# Designing a minibinder against an Achromobacter chaperone-like protein

Our target was a phage tail assembly chaperone-like domain-containing protein from Achromobacter, possibly just one domain of it.

Target sequence: MTTYHFSPSRLAFYPDSLRGVYEASPQGWPEDAVAVTAERYEQLYSEHLQGRVFCAGSDGEPMTKEPDPPTPEQLAATERSWRGAQLDATDSLVQRHRDQVEEGVSTTLSTEQYQELQAYRQALREWPETEGFPATDLRPVAPAWLPQR

The site took in a stretch of strands, loops and helix from Thr2 to Gln27, together with a helical face from Tyr41 to Leu49 and nearby Phe54. Against it we had a largely helical binder of 78 residues.

Starting design: GITLERFREEFSEEEQVDFVAVLGDDPDNPNFNLPPELHRMSDADFEELVRAFRAYRRSRSPAAKRRFRRLYRRLARQ

Predicted starting complex, target first:
């Protein structure tokens, strides 16, 4: 059963079985390393899998904590990603409607539904500049007939 | 997941040093942390990673290094 060291400055675990490998590498073995038992490592890894993040205690010992709340920049990035996914998810509906009109066949979307879809997509494109961005509860609202994600 | 024993059995000591050096010095992966990241990988993903690493070792080209690093980052985030 492998034992470990934890570097509080790097917030990372270094298996003792690979010590020679790290010593030979440019990264090196951490000079601030604190010994960690295999049992303690397995506990911390289990907590990490449940969503906790690694941190260092006052003596440099490894611990986990709840992730920090998202920053304003992270919230904005999340909303831009959601927006892109909504635009991507509706691209095929737009293309299908255009193809049906060009072929002169019955369209899956009514003219009104297509207009509502395009208005929604325009609101999505404008979302980053909209008052209320990046609040999730102020997102552009999809047409009622469009399945929500 | 991939154990450290599996990693050590797969690679010679020289390969292990090179693996750690190449990934540990990746500016696009400052959070490189070998044991937890290997624990997340499936056998199939690890085999793909081994192939990419060995392709890099054969060529030593900057392009092969970038491809290997990019693959590792993708697999480690799962």
């Amino acid at each position: 059963m492998t034992t470990y060291h934890f570097s509080p400055s790097r917030l990372a675990f270094y298996p003792d079985s690979l010590r020679g490998v790290y010593e030979a590498s440019p990264q090196g073995w951490p000079e601030d390393a604190v010994a960690v038992t295999a049992e303690r490592y397995e506990q911390l890894y289990s907590e990490h899998l449940q969503g906790r993040v690694f941190c260092a205690g006052s003596d440099g010992e490894p611990m986990t904590k709840e992730p920090d709340p998202p920053t304003p920049e992270q919230l904005a990035a999340t909303e831009r990603s959601w927006r892109g996914a909504q635009l991507d998810a509706t691209d095929s509906l737009v293309q299908r409607h255009r193809d049906q009109v060009e072929e002169g066949v019955s369209t899956t979307l009514s003219t009104e539904q297509y207009q509502e879809l395009q208005a929604y997509r325009q609101a999505l494109r404008e979302w980053p500049e909209t008052e209320g961005f990046p609040a999730t509860d102020l997102r552009p609202v999809a047409p009622a007939w469009l399945p929500q994600r | 997941g991939i154990t450290l024993e599996r990693f050590r059995e797969e690679f010679s000591e020289e390969e292990q040093v090179d693996f750690v050096a190449v990934l540990g010095d990746d500016p696009d992966n400052p959070n490189f942390n070998l044991p937890p990241e290997l624990h997340r990988m499936s056998d199939a993903d690890f085999e793909e990673l081994v192939r990419a690493f060995r392709a890099y070792r054969r060529s030593r080209s900057p392009a092969a290094k970038r491809r290997f690093r990019r693959l590792y980052r993708r697999l480690a985030r799962q």

None of these binders was made or assayed, so every structure and binding effect here is a computed prediction. A script chose the edits, applying each round's set to the best binder so far, the working design.

## Round 1: R8E/L34M/R40M

What R8E/L34M/R40M did to predicted binding was weaken it. The binder's Arg8 had hydrogen-bonded to the backbone of target Ser17, and its Arg40 to target His48, while its Leu34 only grazed the surface. Neither replacement for arginine could donate such a bond, which may have mattered, but the variant could not be placed reliably. We kept the starting design.

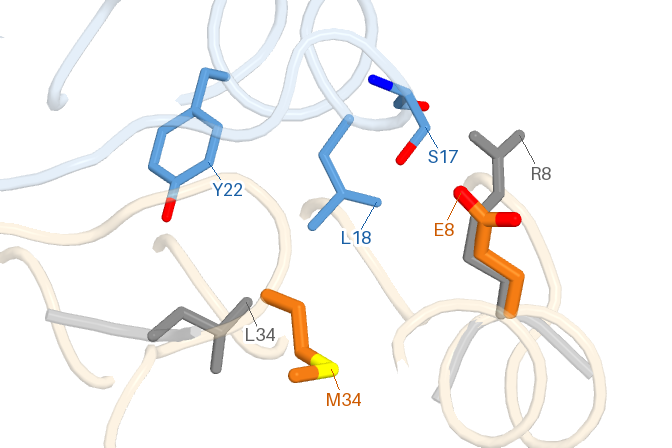
R8E and L34M are overlaid on the earlier pose near target Ser17, Leu18 and Tyr22, with old side chains gray, new ones orange and target residues blue. Only one of the repeated predictions is pictured each time, with dashes for its possible hydrogen bonds; the discussion ignores those that don't recur across predictions.

## Round 2: L34Q/P35K

The L34Q/P35K variant was predicted to bind far less tightly than the working design. In the binder's third helix, Leu34 had brushed target Leu18 and Tyr22, and Pro35 had rested on target Tyr4 and Pro15. Both became polar and flexible, and with no trustworthy pose we could not apportion the loss. Neither edit was kept.

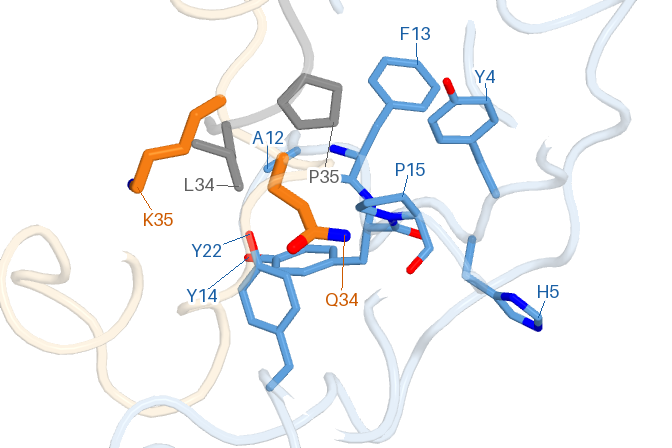
L34Q and P35K are overlaid on the earlier pose near target Tyr4, Pro15 and Tyr22.

## Round 3: L4E/H39N

As far as predicted binding went, L4E/H39N was roughly neutral. In the binder's first helix, Glu4 traded leucine's packing against target Tyr4 and Pro15 for a hydrogen bond to Ser17 and contact with Leu18. The binder's Asn39, shorter than histidine, lost its hold on target Tyr41 and Tyr45. Gains and losses may have cancelled, and the working design stood.

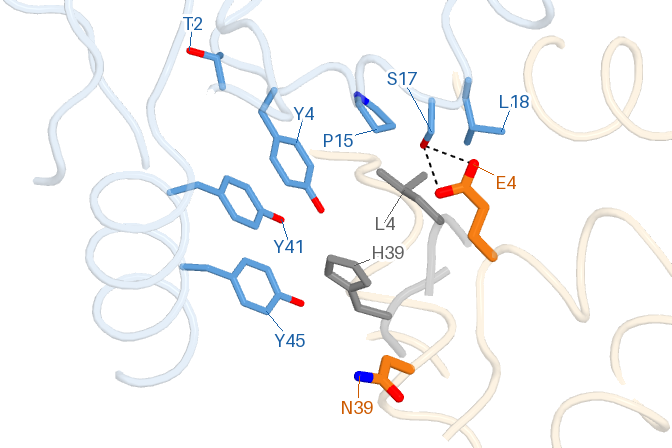
L4E and H39N are shown with target Tyr4, Ser17, Leu18, Tyr41 and Tyr45.

## Round 4: V20I/A21P

V20I/A21P weakened predicted binding. In the binder's second helix, Val20 had nestled against target Val21 and Tyr22, and Ala21 against target Pro26. Isoleucine might have crowded the fit, or proline strained the helix, but the pose was too uncertain to tell. We dropped both.

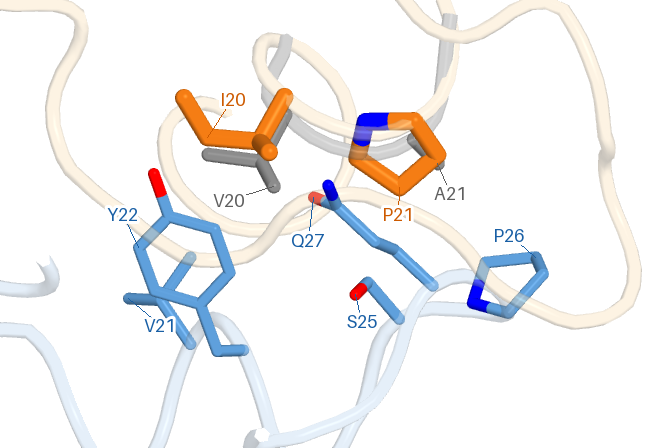
V20I and A21P are overlaid on the earlier pose near target Val21, Tyr22 and Pro26.

## Round 5: L34D/H39F

The L34D/H39F complex was modelled as about as tight as the working design's. The binder's Asp34 remained marginal, and its Phe39 gave up histidine's hydrogen bond to target Tyr41, merely skimming Tyr4. Elsewhere, binder Arg40 exchanged its bond to target His48 for a salt bridge with Glu42, perhaps compensating. Nothing was carried forward.

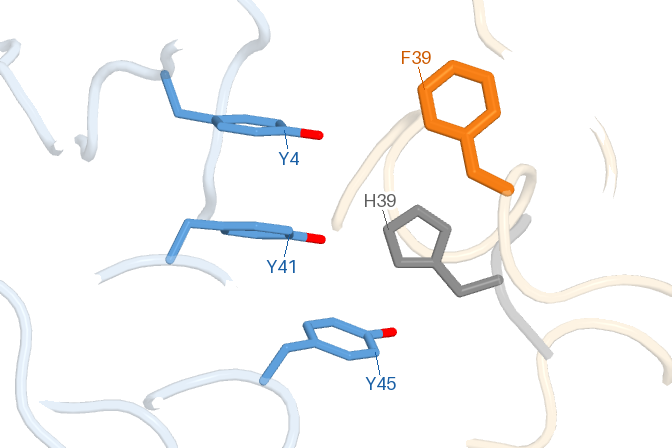
H39F is shown with target Tyr4, Tyr41 and Tyr45.

## Round 6: V17R/H39R

For predicted binding, V17R/H39R was severely detrimental, and we discarded it. The binder's Val17 had met target Val21 and Ala24, a small nonpolar patch that seemed a poor home for a long, charged arginine. But binder His39 also changed, beside target Tyr41 and Tyr45, and no dependable pose emerged to separate the effects.

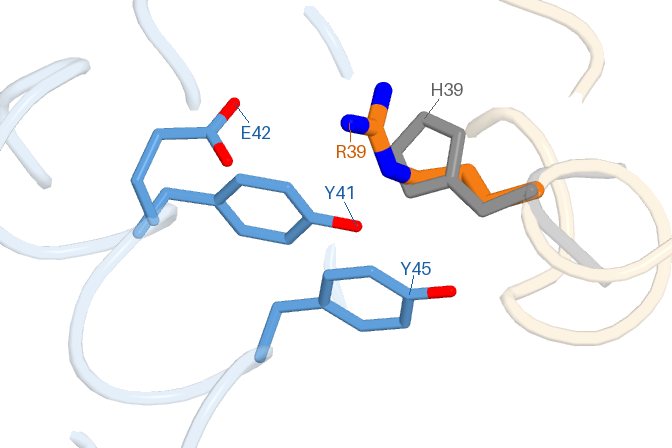
H39R is overlaid on the earlier pose near target Tyr41, Glu42 and Tyr45.

## Round 7: L4I/P36R

What L4I/P36R did to computed binding was reduce it. The binder's Leu4 had lain against target Tyr4 and Pro15, and its Pro36 against target Tyr45. Replacing a compact ring with a charged chain was the more drastic edit, though the unresolved pose left the cause open. The working design stayed.

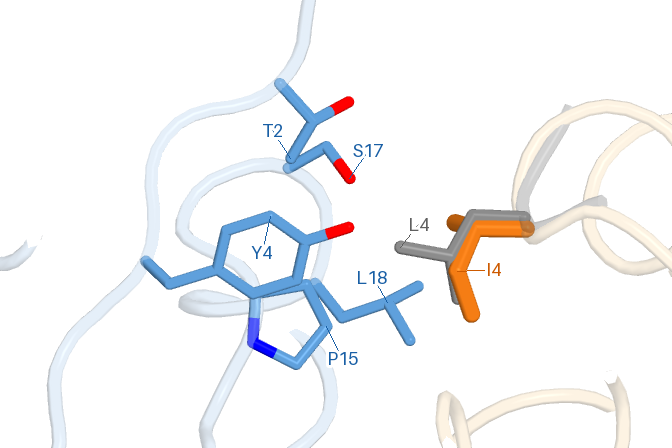
L4I is overlaid on the earlier pose near target Tyr4, Pro15 and Leu18.

## Round 8: V20F/N33Y

The V20F/N33Y variant was expected to bind less tightly than the working design, and was set aside. The binder's loop residue Asn33 had touched target Ala12 and hydrogen-bonded to the backbone of Phe13. Large rings may have fitted poorly there or at binder position 20, against target Val21 and Tyr22, but the model settled on no clear arrangement.

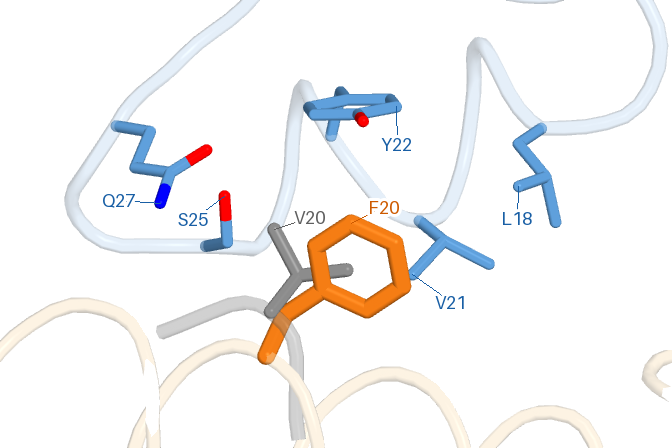
V20F is shown with target Leu18, Val21 and Tyr22.

## Round 9: G24F/P35K

As far as predicted binding went, G24F/P35K was highly beneficial, and it became the working design. In the binder's second helix, Gly24 had scarcely reached target Gln27, whereas Phe24 spread across Arg10, Tyr14, Tyr22 and Gln27. The binder's Lys35 hydrogen-bonded to target Tyr4 and lay along Tyr4, Tyr41 and Tyr45, although binder His39 lost its bond to Tyr41.

Remember that P35K also appeared in round 2's large predicted loss. Its companion edit evidently mattered, but neither round tested lysine alone.

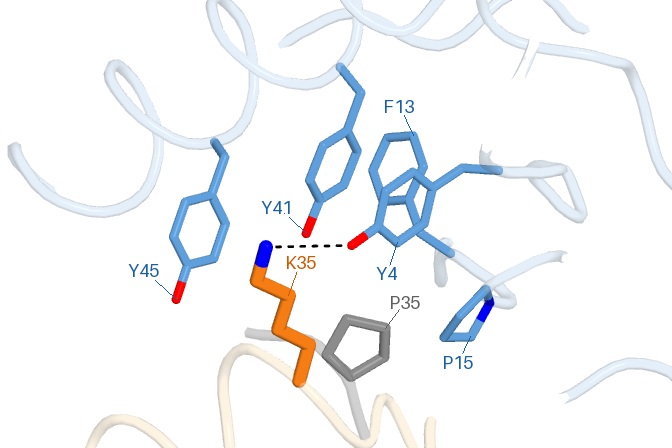
P35K is shown with target Tyr4, Tyr41 and Tyr45.

## Round 10: K35S/P36I/H39Q

K35S/P36I/H39Q strengthened predicted binding, and all three edits were carried forward. Where binder Pro36 had met only target Tyr45, Ile36 reached Phe13, Tyr41, Tyr45 and Phe54, a branched hydrocarbon among aromatic rings. The binder's Ser35 gave up lysine's contacts but hydrogen-bonded to target Tyr41. Its Gln39 did likewise and leaned on target Tyr45, where histidine had been touching Leu49. A hydrophobic center with polar flanks plausibly suited these tyrosines, though the credit belonged to the set.

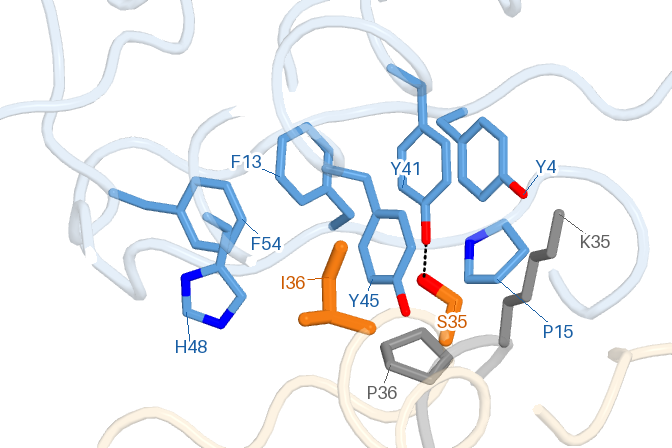
K35S and P36I are shown with target Phe13, Tyr41, Tyr45 and Phe54.

## Round 11: R8S/N31Q/R70Q

The R8S/N31Q/R70Q variant was predicted to bind about as tightly as the working design, which we retained. The binder's Ser8 lost arginine's bond to the backbone of target Ser17, suggesting that it was dispensable here. Binder position 31 still only skirted target Arg10 and Leu11, and position 70, in the fifth helix, stayed out of steady contact.

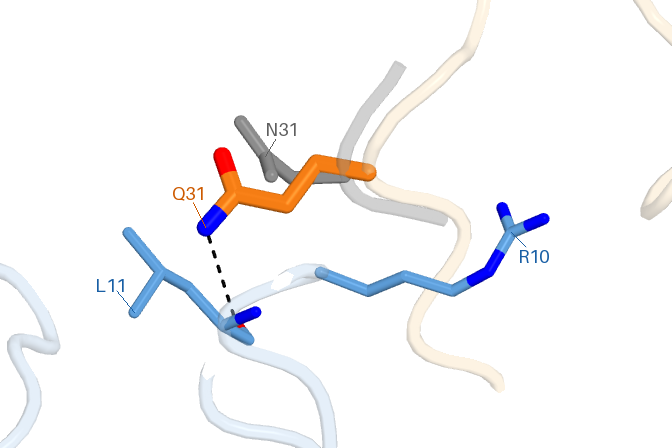
N31Q is shown with target Arg10 and Leu11.

## Round 12: V20I/I36H/R70S

For computed binding, V20I/I36H/R70S was strongly detrimental, and it went no further. No credible pose was found. Polar histidine may have suited the target's aromatic cluster less well than binder Ile36 had. Yet V20I, beside target Val21 and Tyr22, had also featured in round 4's decline and remained a suspect. The binder's Arg70 had no stable contact to lose.

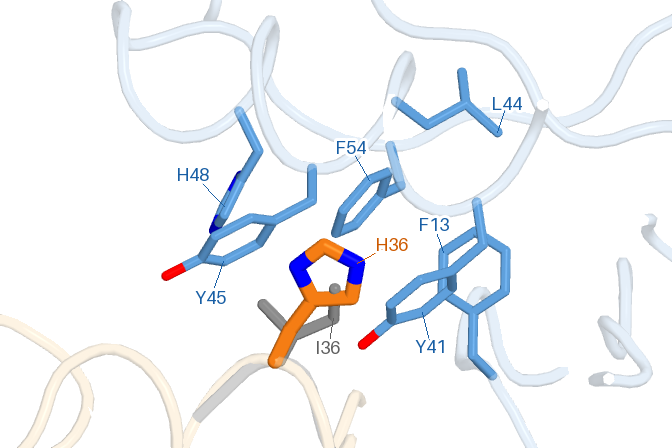
I36H is overlaid on the earlier pose among target Phe13, Tyr41, Tyr45 and Phe54.

## Round 13: A21S/F24E

What A21S/F24E did to predicted binding was strengthen it, giving us a new working design. The binder's Ser21 kept alanine's contact with target Pro26. Its Glu24 gave up phenylalanine's packing on target Arg10 but hydrogen-bonded to Ser25 and Gln27, including the latter's backbone. That polar loop probably welcomed a hydrogen-bond acceptor. Farther away, binder Gln39 gained a bond to target Glu42, and the third helix's backbone bonded to target Tyr41 and Tyr45.

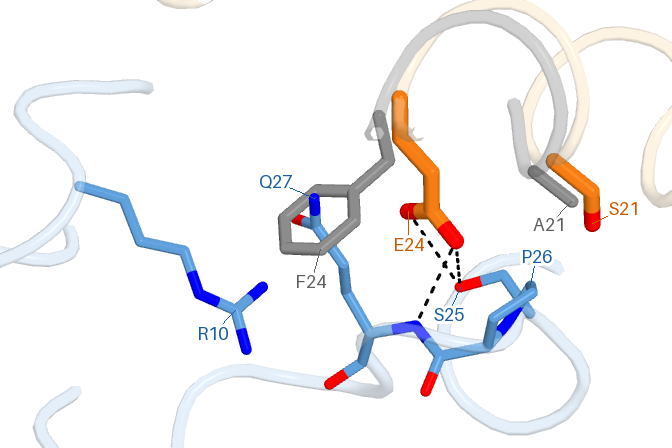
F24E and A21S are shown with target Arg10, Ser25, Pro26 and Gln27.

## Round 14: F7L/Q16Y/R40N

The F7L/Q16Y/R40N complex was computed to be far weaker than the working design's, so we rejected it. The binder's Phe7 had covered target Leu18, its Gln16 had met target Val21, and its Arg40 had stretched along target Tyr45 and Leu49. Shorter side chains at 7 and 40 could have cost packing, and tyrosine added bulk at 16, but the binder's placement was too doubtful to say.

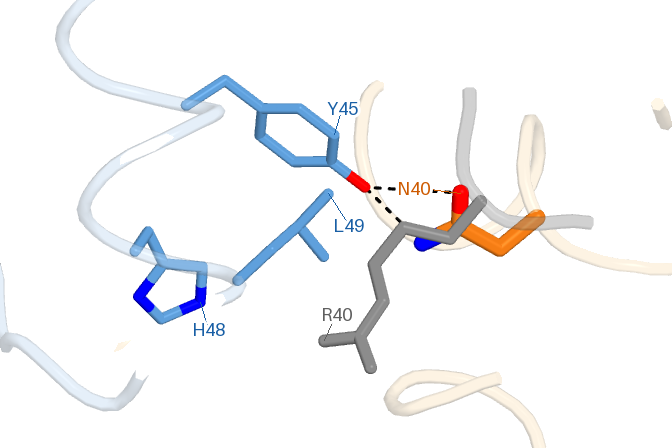
R40N is shown with target Tyr45, His48 and Leu49.

## Round 15: D25W/F32Y

As far as predicted binding went, D25W/F32Y was detrimental. The binder's Asp25 had grazed target Pro26, and Trp25 found no lasting partner. In the binder's loop, Tyr32 brushed target Ala12 and Tyr22 just as phenylalanine had. These small contact changes did not explain the loss. We kept neither edit.

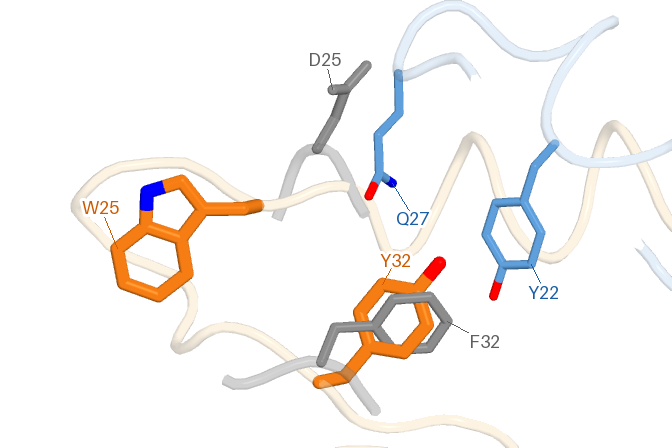
D25W and F32Y are shown near target Tyr22 and Gln27, with the old binder overlaid on the new pose.

## Round 16: V17P/F32R/I36V

V17P/F32R/I36V weakened modelled binding and was not adopted. The binder's Pro17 and Val36 kept their predecessors' packing partners, although the backbone bond from position 36 to target Tyr41 disappeared, and binder Arg32 remained peripheral. Despite new bonds elsewhere, binder Glu24 lost much of its grip on target Ser25 and Gln27. Proline may have shifted the second helix, or valine filled the aromatic cluster less fully.

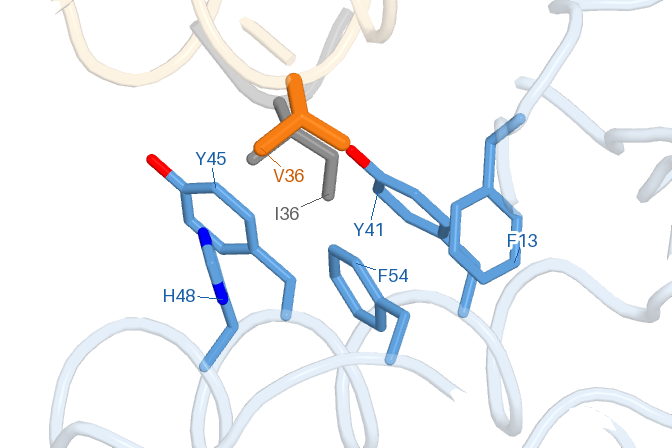
I36V is shown with target Phe13, Tyr41, Tyr45 and Phe54.

## Round 17: S21Q/E24T

The S21Q/E24T variant was predicted to bind less tightly than the working design, which stayed in place. The binder's Gln21 still touched target Pro26, but its Thr24 kept only packing against target Gln27, without glutamate's hydrogen bonds. Threonine was probably too short to reproduce them. The backbone bond from binder Arg40 to target Tyr45 also vanished.

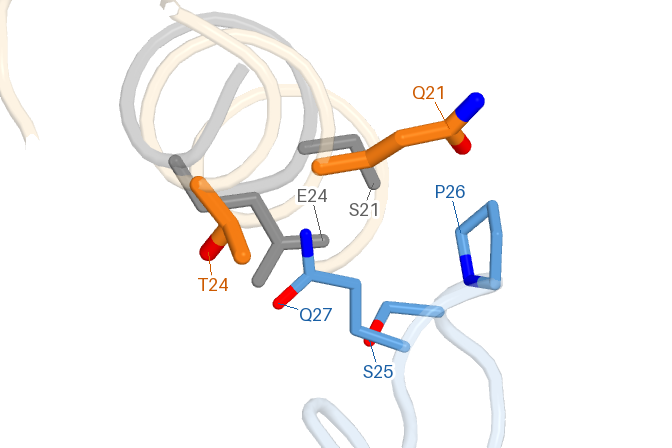
E24T and S21Q are shown with target Ser25, Pro26 and Gln27.

## What the predictions favored

The best design came from round 13 and differed from the start by A21S/G24E/P35S/P36I/H39Q. It was predicted to bind far better than the start, with a confidently modelled interface.

Final design: GITLERFREEFSEEEQVDFVSVLEDDPDNPNFNLSIELQRMSDADFEELVRAFRAYRRSRSPAAKRRFRRLYRRLARQ

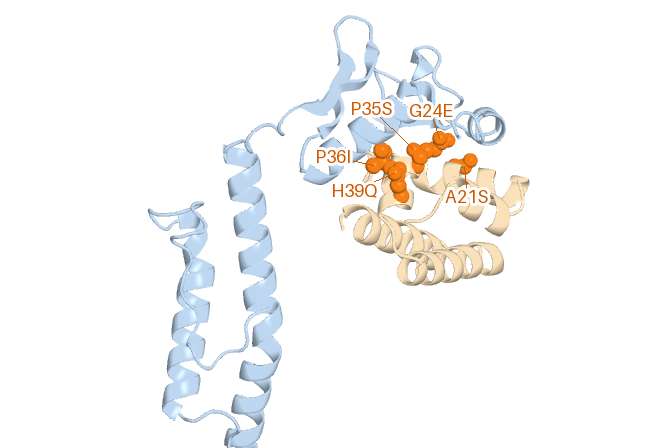
The final complex is shown with the target pale blue, the binder pale orange and side chains that differ from the start as orange spheres.

Because edits always came in groups, the preferences at individual positions remained inferences. In the binder's third helix, the predictions favored hydrophobic Ile36 among target Phe13, Tyr41, Tyr45 and Phe54. Beside it they favored hydrogen-bonding Ser35 and Gln39 toward target Tyr41, with long Arg40 lying over target Tyr45 and Leu49.

In the second helix, they favored a substantial side chain at binder position 24, with glutamate bonding to target Ser25 and Gln27 in the best design. Compact Val17, Val20 and Ser21 met the target's surface from Val21 to Pro26. The binder's Leu4 and Phe7 supplied nonpolar packing around target Pro15 and Leu18, and its Asn33 bonded to the backbone of target Phe13.

The predictions disfavored variants with extra bulk at binder position 20, proline at 17 or 21, arginine at 17, or arginine, histidine or valine at 36. Overall, they favored a snug hydrophobic fit in the target's aromatic cluster, with polar side chains that reached its tyrosine hydroxyls and the loop around Gln27.